# Antibody substitutions against a deazaflavin-dependent oxidoreductase

The surface this antibody Fv covers spans a short helix carrying charged side chains, neighbouring strands, and loops bearing polar residues and a tyrosine. It belongs to a nitroreductase family deazaflavin-dependent oxidoreductase from Actinomycetes. All structures and binding effects here are computed predictions, not measurements.

Target: MAPRAFALLETTGRRSGQPRLTPVGNGLDGDVFWLVSEHGTNGAYVKNLIERPQVRVKIGRHWRTGTATVLYDDDALSRRRDIDNANGLIGRADGVIFRASASSPATVRIDLHPITD

Starting binder: VH: DVQLQESGPSLVKPSQTLSLTCSVTGDSITSEYWSWIRKFPGNRLEYMGYVDDSGSTYYNPSLKSRISITRDTSKNQYYLDLNSVTTEDTATYYCANYSLSYWGQGTLVTVSA VL: DIVLTQSPATLSVTPGNSVSLSCRASQSVFIVLHWYQQKSHESPRLLIKFADELESGIPSRFSGSGSGTDFTLSINSVETEDFGMYFCQQSISLPFTFGGGTKLEIK

Computed backbone of the complex, before any changes:
């Protein structure tokens, strides 16, 4: 099955306690999943994963559990470009979109847990 | 609602291992990550580490060679072991959830010869 | 580690007056800065999350503001039950770190 260009991020809603699903670019790289939030720590799903770092990511047909970390020192624009290049989504990584948002974009690294028996 | 309670000895001799238990009620310990924090005399708080939902851990690098956090899912408890203690480890020890929104009552551990 | 510096160390206030407590971070924590109250012989109590979000059950006289490196906790019309220690805490980066605290005491 060919890799999908997008994945679904599941966080736990910090007010409701319910699953929240967010489409993200497919940033899978080995056992790490990379994503870039356009609004950084002002974004709802980023606040969710800061409070509860256990997340799931659906890549293709499979869910994987992982621990999310915000990397404030990462070059978020370069990271976004790498994700888009890996998915053939040239142009969606341009910095104009992030700068127009007036937010502080942030890289999120998800360390995927081993698939358990 | 979720409740946390620390238990263990209040006095530990230098060079021994400080061992504490956190009992969790109102939630399964496999549904969240769980933390240990300590407060020294003079009001300095130090984050010690956490255990995640799979039993993997994070430790503050200041403590890495001395700290161990483990759990027993059947008892709904998680544990702190701090090896080779000195009088500088005298503090009130707290258990808490990952986001530090729920805290136990704290237990004072004195390290004294 | 991210160092959080609180000032003043001690703040004496007459009930009914308003106060502001400062927390300054050694590097940007964005808005990922939380405020706690700790009274004598009690565990810390979460007041404010993400710089300005009031925790459920906390009186509205408490408010927070700031982003980046400079943050303020404000108490409008201090009440006698507000005495104790106040700590800021960041959770943008591990290890999580706390400020040294501000002691709020009656004048």
């Amino acid at each position: 099955m060919a890799p999908r260009a997008f994945a679904l991020l599941e966080t736990t809603g910090r007010r409701s306690g319910q699953p929240r699903l967010t489409p993200v670019g497919n940033g899978l790289d080995g056992d790490v999943f990379w994503l870039v939030s356009e609004h950084g720590t002002n974004g709802a799903y980023v606040k969710n994963l800061i409070e509860r770092p256990q997340v799931r990511v659906k890549i293709g047909r499979h869910w994987r559990t992982g621990t999310a970390t915000v990397l404030y020192d990462d070059d978020a624009l370069s990271r976004r470009r790498d994700i888009d290049n890996a998915n053939g989504l040239i142009g969606r990584a341009d910095g104009v979109i992030f700068r127009a948002s007036a937010s502080s974009p942030a890289t999120v690294r998800i360390d995927l847990h081993p698939i358990t028996d | 609602d979720v409740q946390l309670q620390e238990s263990g000895p209040s006095l530990v001799k230098p060079s021994q291992t400080l061992s504490l238990t956190c009992s969790v009620t109102g939630d399964s310990i496999t549904s969240e990550y769980w933390s240990w924090i300590r407060k020294f005399p003079g009001n300095r708080l130090e984050y010690m580490g956490y255990v995640d939902d799979s039993g993997s851990t994070y430790y503050n690098p200041s403590l890495k060679s001395r700290i161990s956090i483990t759990r027993d899912t059947s008892k709904n408890q998680y544990y702190l072991d701090l090896n080779s203690v000195t009088t500088e480890d005298t503090a009130t020890y707290y258990c808490a959830n990952y986001s530090l929104s729920y805290w136990g009552q704290g237990t004072l551990v004195t390290v004294s010869a | 580690d991210i160092v959080l510096t609180q000032s003043p160390a001690t703040l004496s206030v007459t009930p009914g007056n308003s106060v502001s407590l400062s927390c300054r971070a050694s590097q940007s924590v964005f808005i990922v800065l939380h405020w706690y109250q700790q009274k004598s012989h009690e565990s810390p109590r979460l007041l404010i999350k993400f710089a300005d979000e009031l925790e459920s059950g906390i009186p509205s006289r408490f408010s927070g503001s700031g982003s980046g490196t400079d943050f303020t906790l404000s108490i409008n019309s201090v009440e006698t039950e507000d005495f104790g220690m106040y700590f800021c805490q960041q959770s943008i980066s591990l290890p999580f770190t706390f400020g040294g605290g501000t002691k709020l005491e009656i004048k």

Numbering runs sequentially along each chain. Residues marked heavy or light belong to the binder. At the start, the heavy chain meets target E51 through Q54 and T67, while the light chain reaches from target R14 and the helix to T41, N42, V70 and Y72. Each variant is compared with the template, the best design up to that point.

## Heavy Y33T + light I31A + light S91D

How do these substitutions change affinity for the target?

Result: They are predicted to lower it sharply. In the template, heavy Y33 in CDR-H1 rests on target P53 and Q54 and hydrogen-bonds to T67. Light I31 touches target T41 and N42, and light S91 grazes target I50. The variant cannot be placed reliably. Smaller side chains and a new charge beside a hydrophobic residue could each contribute.

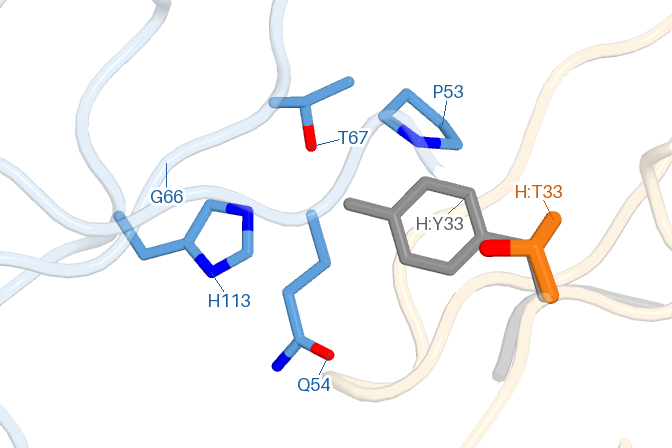
Heavy Y33T laid onto the template's pose near target P53, Q54 and T67, with the old side chain gray, the new one orange and target residues blue. Throughout, dashed lines are the polar contacts of just the one model drawn; the discussion ignores those that don't recur across predictions.

## Light S93N

Would light S93N make the binder better?

Result: Probably not; predicted binding looks unchanged. This CDR-L3 serine lies against target Y72. Asparagine keeps that contact and adds a hydrogen bond, which may gain little because it replaces bonds to water. The template stands.

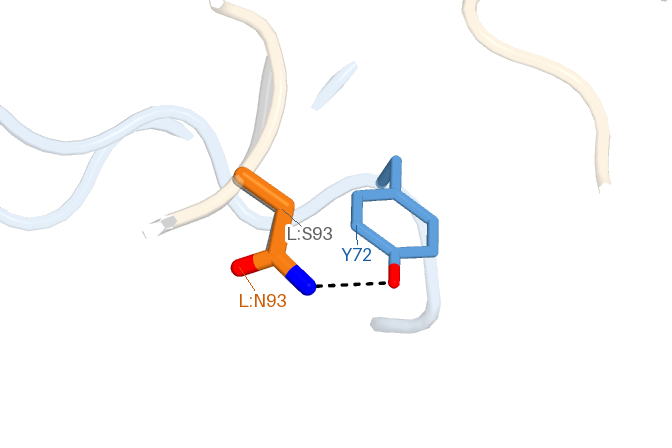
Light S93N beside target Y72.

## Heavy D53P

If the template acquires heavy D53P, which way would binding move?

Result: Upward, the model predicts. Proline in CDR-H2 gives up the aspartate's hydrogen bond to target Q54 but stays against it. Heavy Y33 trades its bond with target T67 for one with the Q54 backbone and gains contact with R52, while heavy Y98 reaches target E51. Removing a charge from the contact may allow this closer fit. The variant becomes the template.

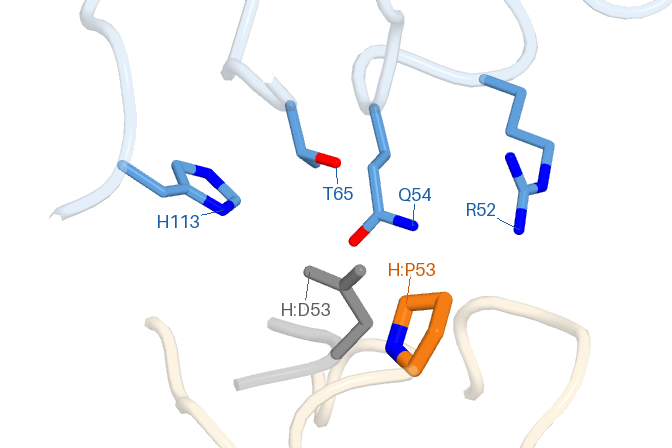
Heavy D53P with target R52, Q54, T65 and H113.

## Heavy E32L + heavy Y33R + light F50H

Is this variant predicted to bind the target more strongly?

Result: No, it appears to bind far more weakly. Heavy E32 had formed a salt bridge with target R52, and heavy Y33 covered R52 through Q54. Light F50 in CDR-L2 lay against target R14, K47, I50 and E51. No dependable binding mode emerges. The new arginine might repel target R52, but the effects cannot be separated.

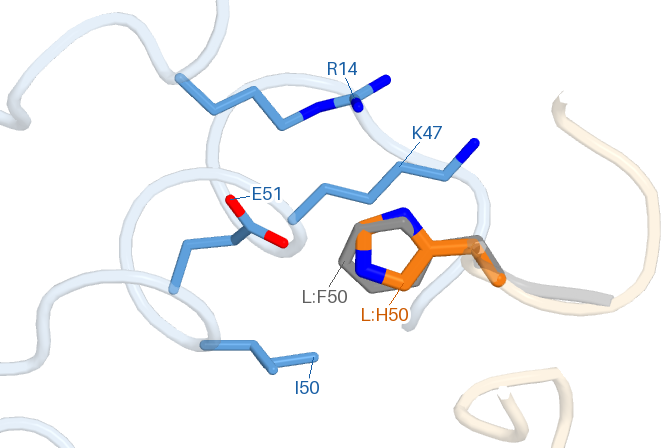
Light F50H laid onto the template's pose near target R14, K47, I50 and E51.

## Light E53M

Suppose light E53M were introduced. What would happen to binding?

Result: It is expected to weaken greatly. This CDR-L2 glutamate forms salt bridges with target R14, R15 and K47. With neutral methionine, the complex has no reliable arrangement. The positive cluster apparently needs a negative partner.

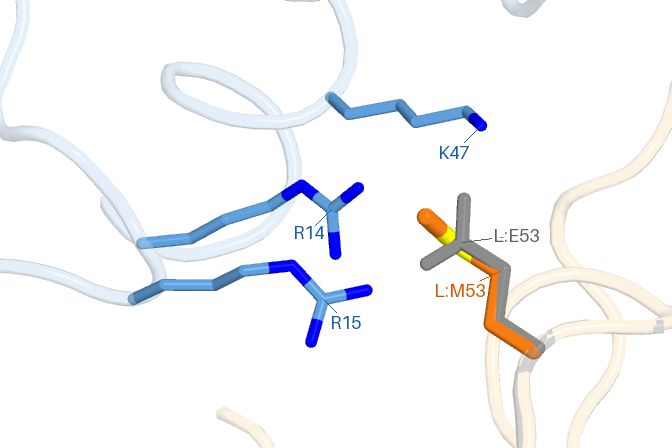
Light E53M laid onto the template's pose near target R14, R15 and K47.

## Light F50L

How does light F50L change affinity?

Result: It probably lowers it steeply, by the model's estimate, and the binder's placement becomes uncertain. Phenylalanine offers a broad, flat face to target I50 and the carbon stems of R14, K47 and E51. Leucine is also hydrophobic, so the loss suggests that the ring's size and shape matter.

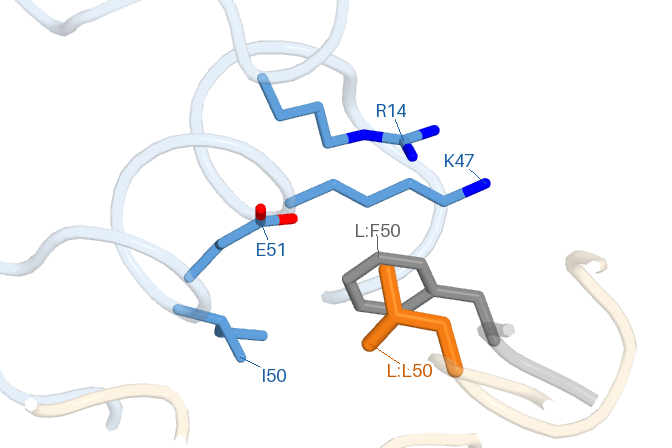
Light F50L with target R14, K47, I50 and E51.

## Heavy P53L

Would heavy P53L improve the binder?

Result: Probably not; computed binding stays about level. Leucine keeps proline's contact with target Q54 and reaches R52, while heavy Y33 loses its own contact with R52. The position seems to accept either nonpolar residue, so proline's rigidity is probably not essential. The template keeps proline.

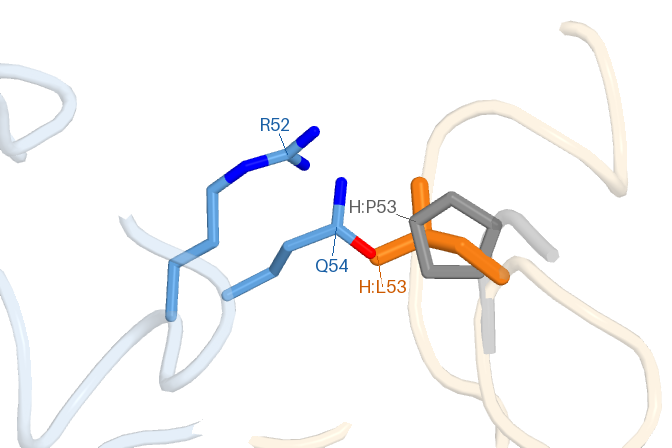
Heavy P53L beside target R52 and Q54.

## Heavy Y98F

With heavy Y98F in the template, which direction would binding move?

Result: Downward, according to the prediction. Without its hydroxyl, this CDR-H3 ring still meets target P53 but loses E51. Heavy Y33 returns to target T67, giving up R52 and the Q54 backbone, and light K49 comes near the like charge of target R14. The hydroxyl may help seat the wider interface.

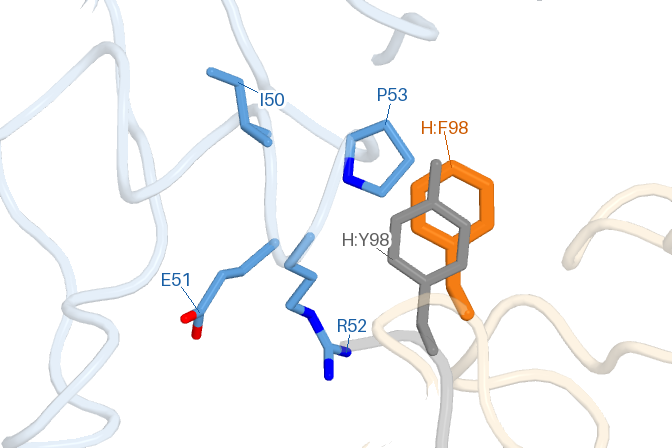
Heavy Y98F with target I50, E51, R52 and P53.

## Heavy S31N + heavy S56R + light S91N

Is this combination predicted to bind more strongly?

Result: Yes, it appears to. Heavy S56 in CDR-H2 had no lasting target contact, whereas the long arginine reaches target H113, lying against it and forming a hydrogen bond. Heavy N31 keeps the backbone bond to target R52, and light N91 still only brushes target I50. The added reach is a plausible explanation, though no variant isolates it. All three substitutions enter the template.

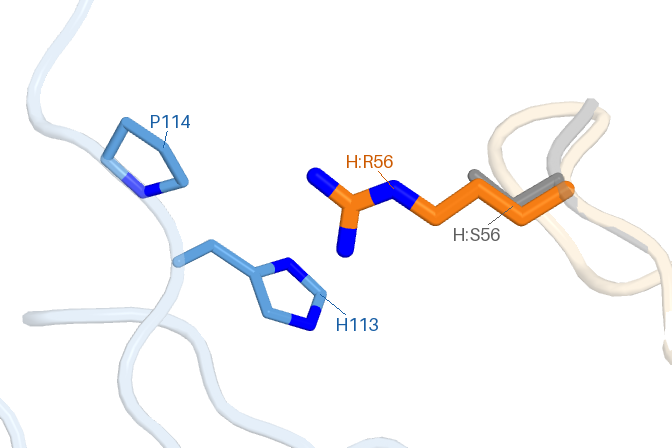
Heavy S56R near target H113 and P114.

## Light I92L

Suppose light I92L were introduced. What would binding do?

Result: Little change is predicted. In the template, this CDR-L3 isoleucine touches target V70. Leucine touches both V70 and Y72, yet the two similar hydrophobic side chains seem to serve equally well. Isoleucine stays.

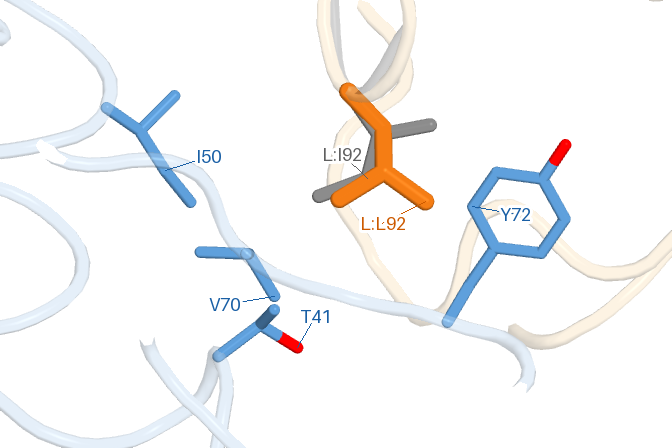
Light I92L with target T41, I50, V70 and Y72.

## Heavy P53E + heavy Y98N + light S93N

How does this set change affinity?

Result: It is predicted to lower it drastically, leaving no trustworthy pose. Heavy E53 restores a charge where proline met target Q54, and heavy N98 removes the ring that covered target E51 and P53. Light S93N, beside target Y72, was neutral alone, so suspicion falls on the heavy substitutions without singling out either.

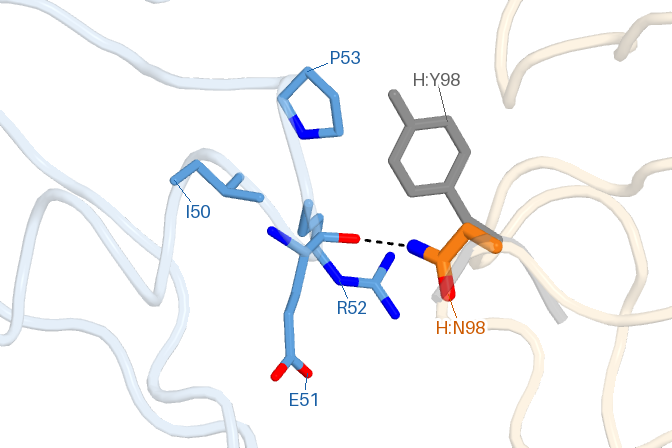
Heavy Y98N with target I50, E51, R52 and P53.

## Light I31N

Would light I31N make the binder better?

Result: Probably yes; modelled binding improves. Isoleucine in CDR-L1 merely rested against the polar target residues T41 and N42. Asparagine stays against T41 and hydrogen-bonds to its backbone and to both side chains. A compact amide, able to donate and accept bonds, appears well matched to this loop. The variant becomes the template.

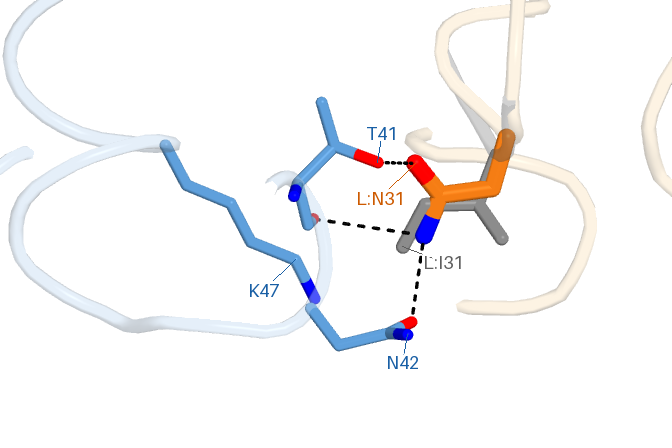
Light I31N with target T41, N42 and K47.

## Light N31M

If the template acquires light N31M, which way would binding move?

Result: Far downward, the model indicates. Methionine cannot reproduce the amide's bonds, and only a backbone hydrogen bond to target T41 remains. Heavy P53 loses target Q54, and light K49 loses packing with target E51 and nears the positive R14. A new contact between light I2 and target Y72 does not compensate. The longer, nonpolar side chain seems to unsettle the whole fit.

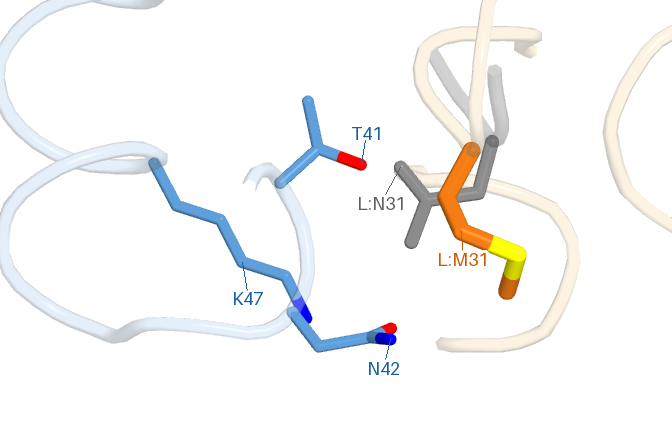
Light N31M with target T41, N42 and K47.

## Heavy P53L + light F50W + light S93W

Is this variant predicted to bind more strongly?

Result: No, it appears much weaker, and its position on the target is unresolved. Heavy P53L, beside target Q54, was tolerated alone. Tryptophan may be too bulky where light F50 fitted against the target helix, or where light S93 met target Y72. Neither tryptophan is tested separately.

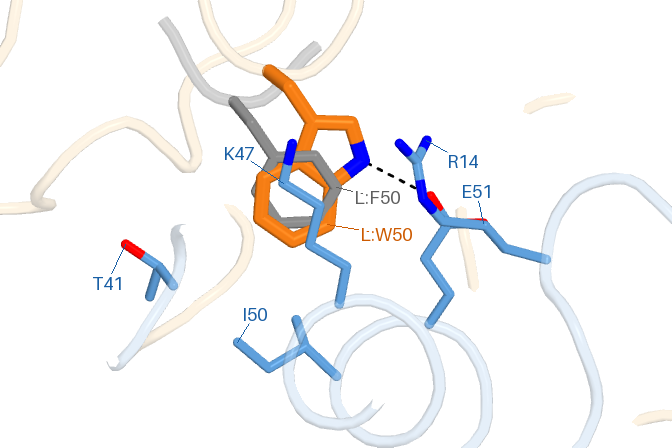
Light F50W with target R14, T41, K47, I50 and E51.

## Light V32Q

Suppose light V32Q were introduced. How would binding respond?

Result: It is expected to weaken severely, with no credible complex modelled. This CDR-L1 valine nestles against target T41 and I50. Glutamine is longer and polar, so it may crowd the site or bury an amide without partners.

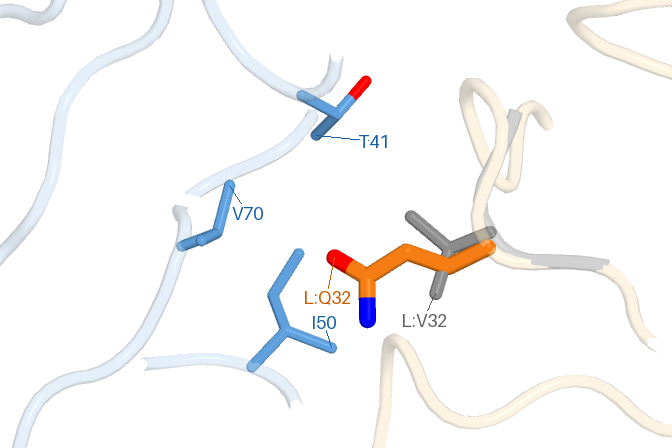
Light V32Q laid onto the template's pose near target T41, I50 and V70.

## Heavy Y33I + heavy Y98H + light N31H

How do these substitutions change affinity?

Result: They are predicted to lower it greatly. Heavy I33 and heavy H98 both touch target P53, but the tyrosines' contacts with target E51, R52 and Q54 disappear. Light H31 bonds to target N42 and loses T41. Farther away, heavy R56 loses its bond to target H113, and light Q27 leaves target Y72. The interface thins on both chains, and no single substitution can be blamed.

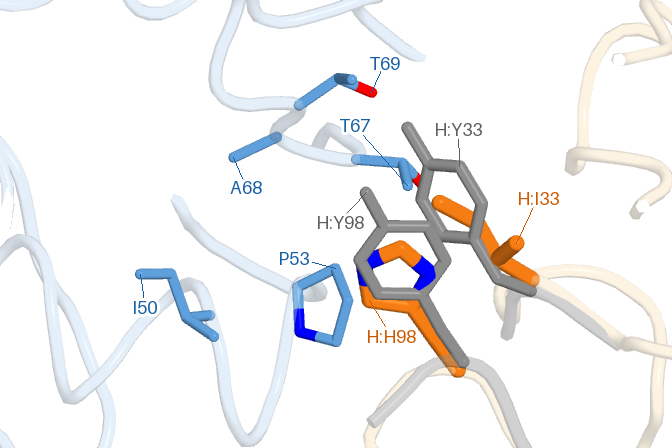
Heavy Y33I + heavy Y98H near target I50, P53 and T67, with the template laid onto the variant's pose.

## Light S93R

Would light S93R make the binder better?

Result: Probably not; the prediction is about the same. Arginine lies against target Y72 as serine did, while light Q27 loses its hydrogen bond to that tyrosine. With asparagine also neutral here, the position seems tolerant of varied polar side chains. The template is unchanged.

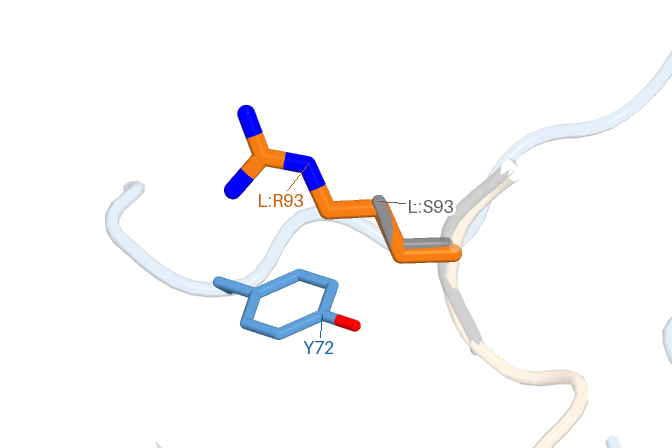
Light S93R beside target Y72.

## What this target wants from a binder

The best design carries heavy S31N + heavy D53P + heavy S56R + light I31N + light S91N. It is predicted to bind far better than the starting design, with a confidently modelled interface.

Final binder: VH: DVQLQESGPSLVKPSQTLSLTCSVTGDSITNEYWSWIRKFPGNRLEYMGYVDPSGRTYYNPSLKSRISITRDTSKNQYYLDLNSVTTEDTATYYCANYSLSYWGQGTLVTVSA VL: DIVLTQSPATLSVTPGNSVSLSCRASQSVFNVLHWYQQKSHESPRLLIKFADELESGIPSRFSGSGSGTDFTLSINSVETEDFGMYFCQQNISLPFTFGGGTKLEIK

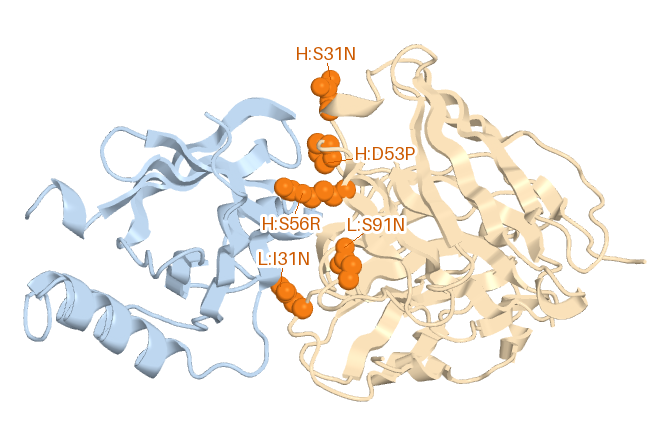
The final complex, with the target pale blue, the binder pale orange and side chains that differ from the start as orange spheres.

On the light chain, the predictions favor a negative charge at E53 facing target R14, R15 and K47, and a phenylalanine ring at F50 against the helix. They also favor a small hydrophobic V32 against target I50 and a compact amide at N31 for target T41 and N42.

On the heavy chain, they favor tyrosine at position 98 over target E51 and P53, and proline or leucine at position 53 beside target Q54. Heavy Y33 along target R52 through Q54 and heavy R56 at target H113 also look worth keeping, though both are changed only in combinations.

Light positions 92 and 93 allow some freedom, but extra contacts with target Y72 bring no predicted gain. The changes to avoid are neutralizing light E53, replacing the light F50 ring, putting long side chains at light 31 or 32, and removing the hydroxyl of heavy Y98.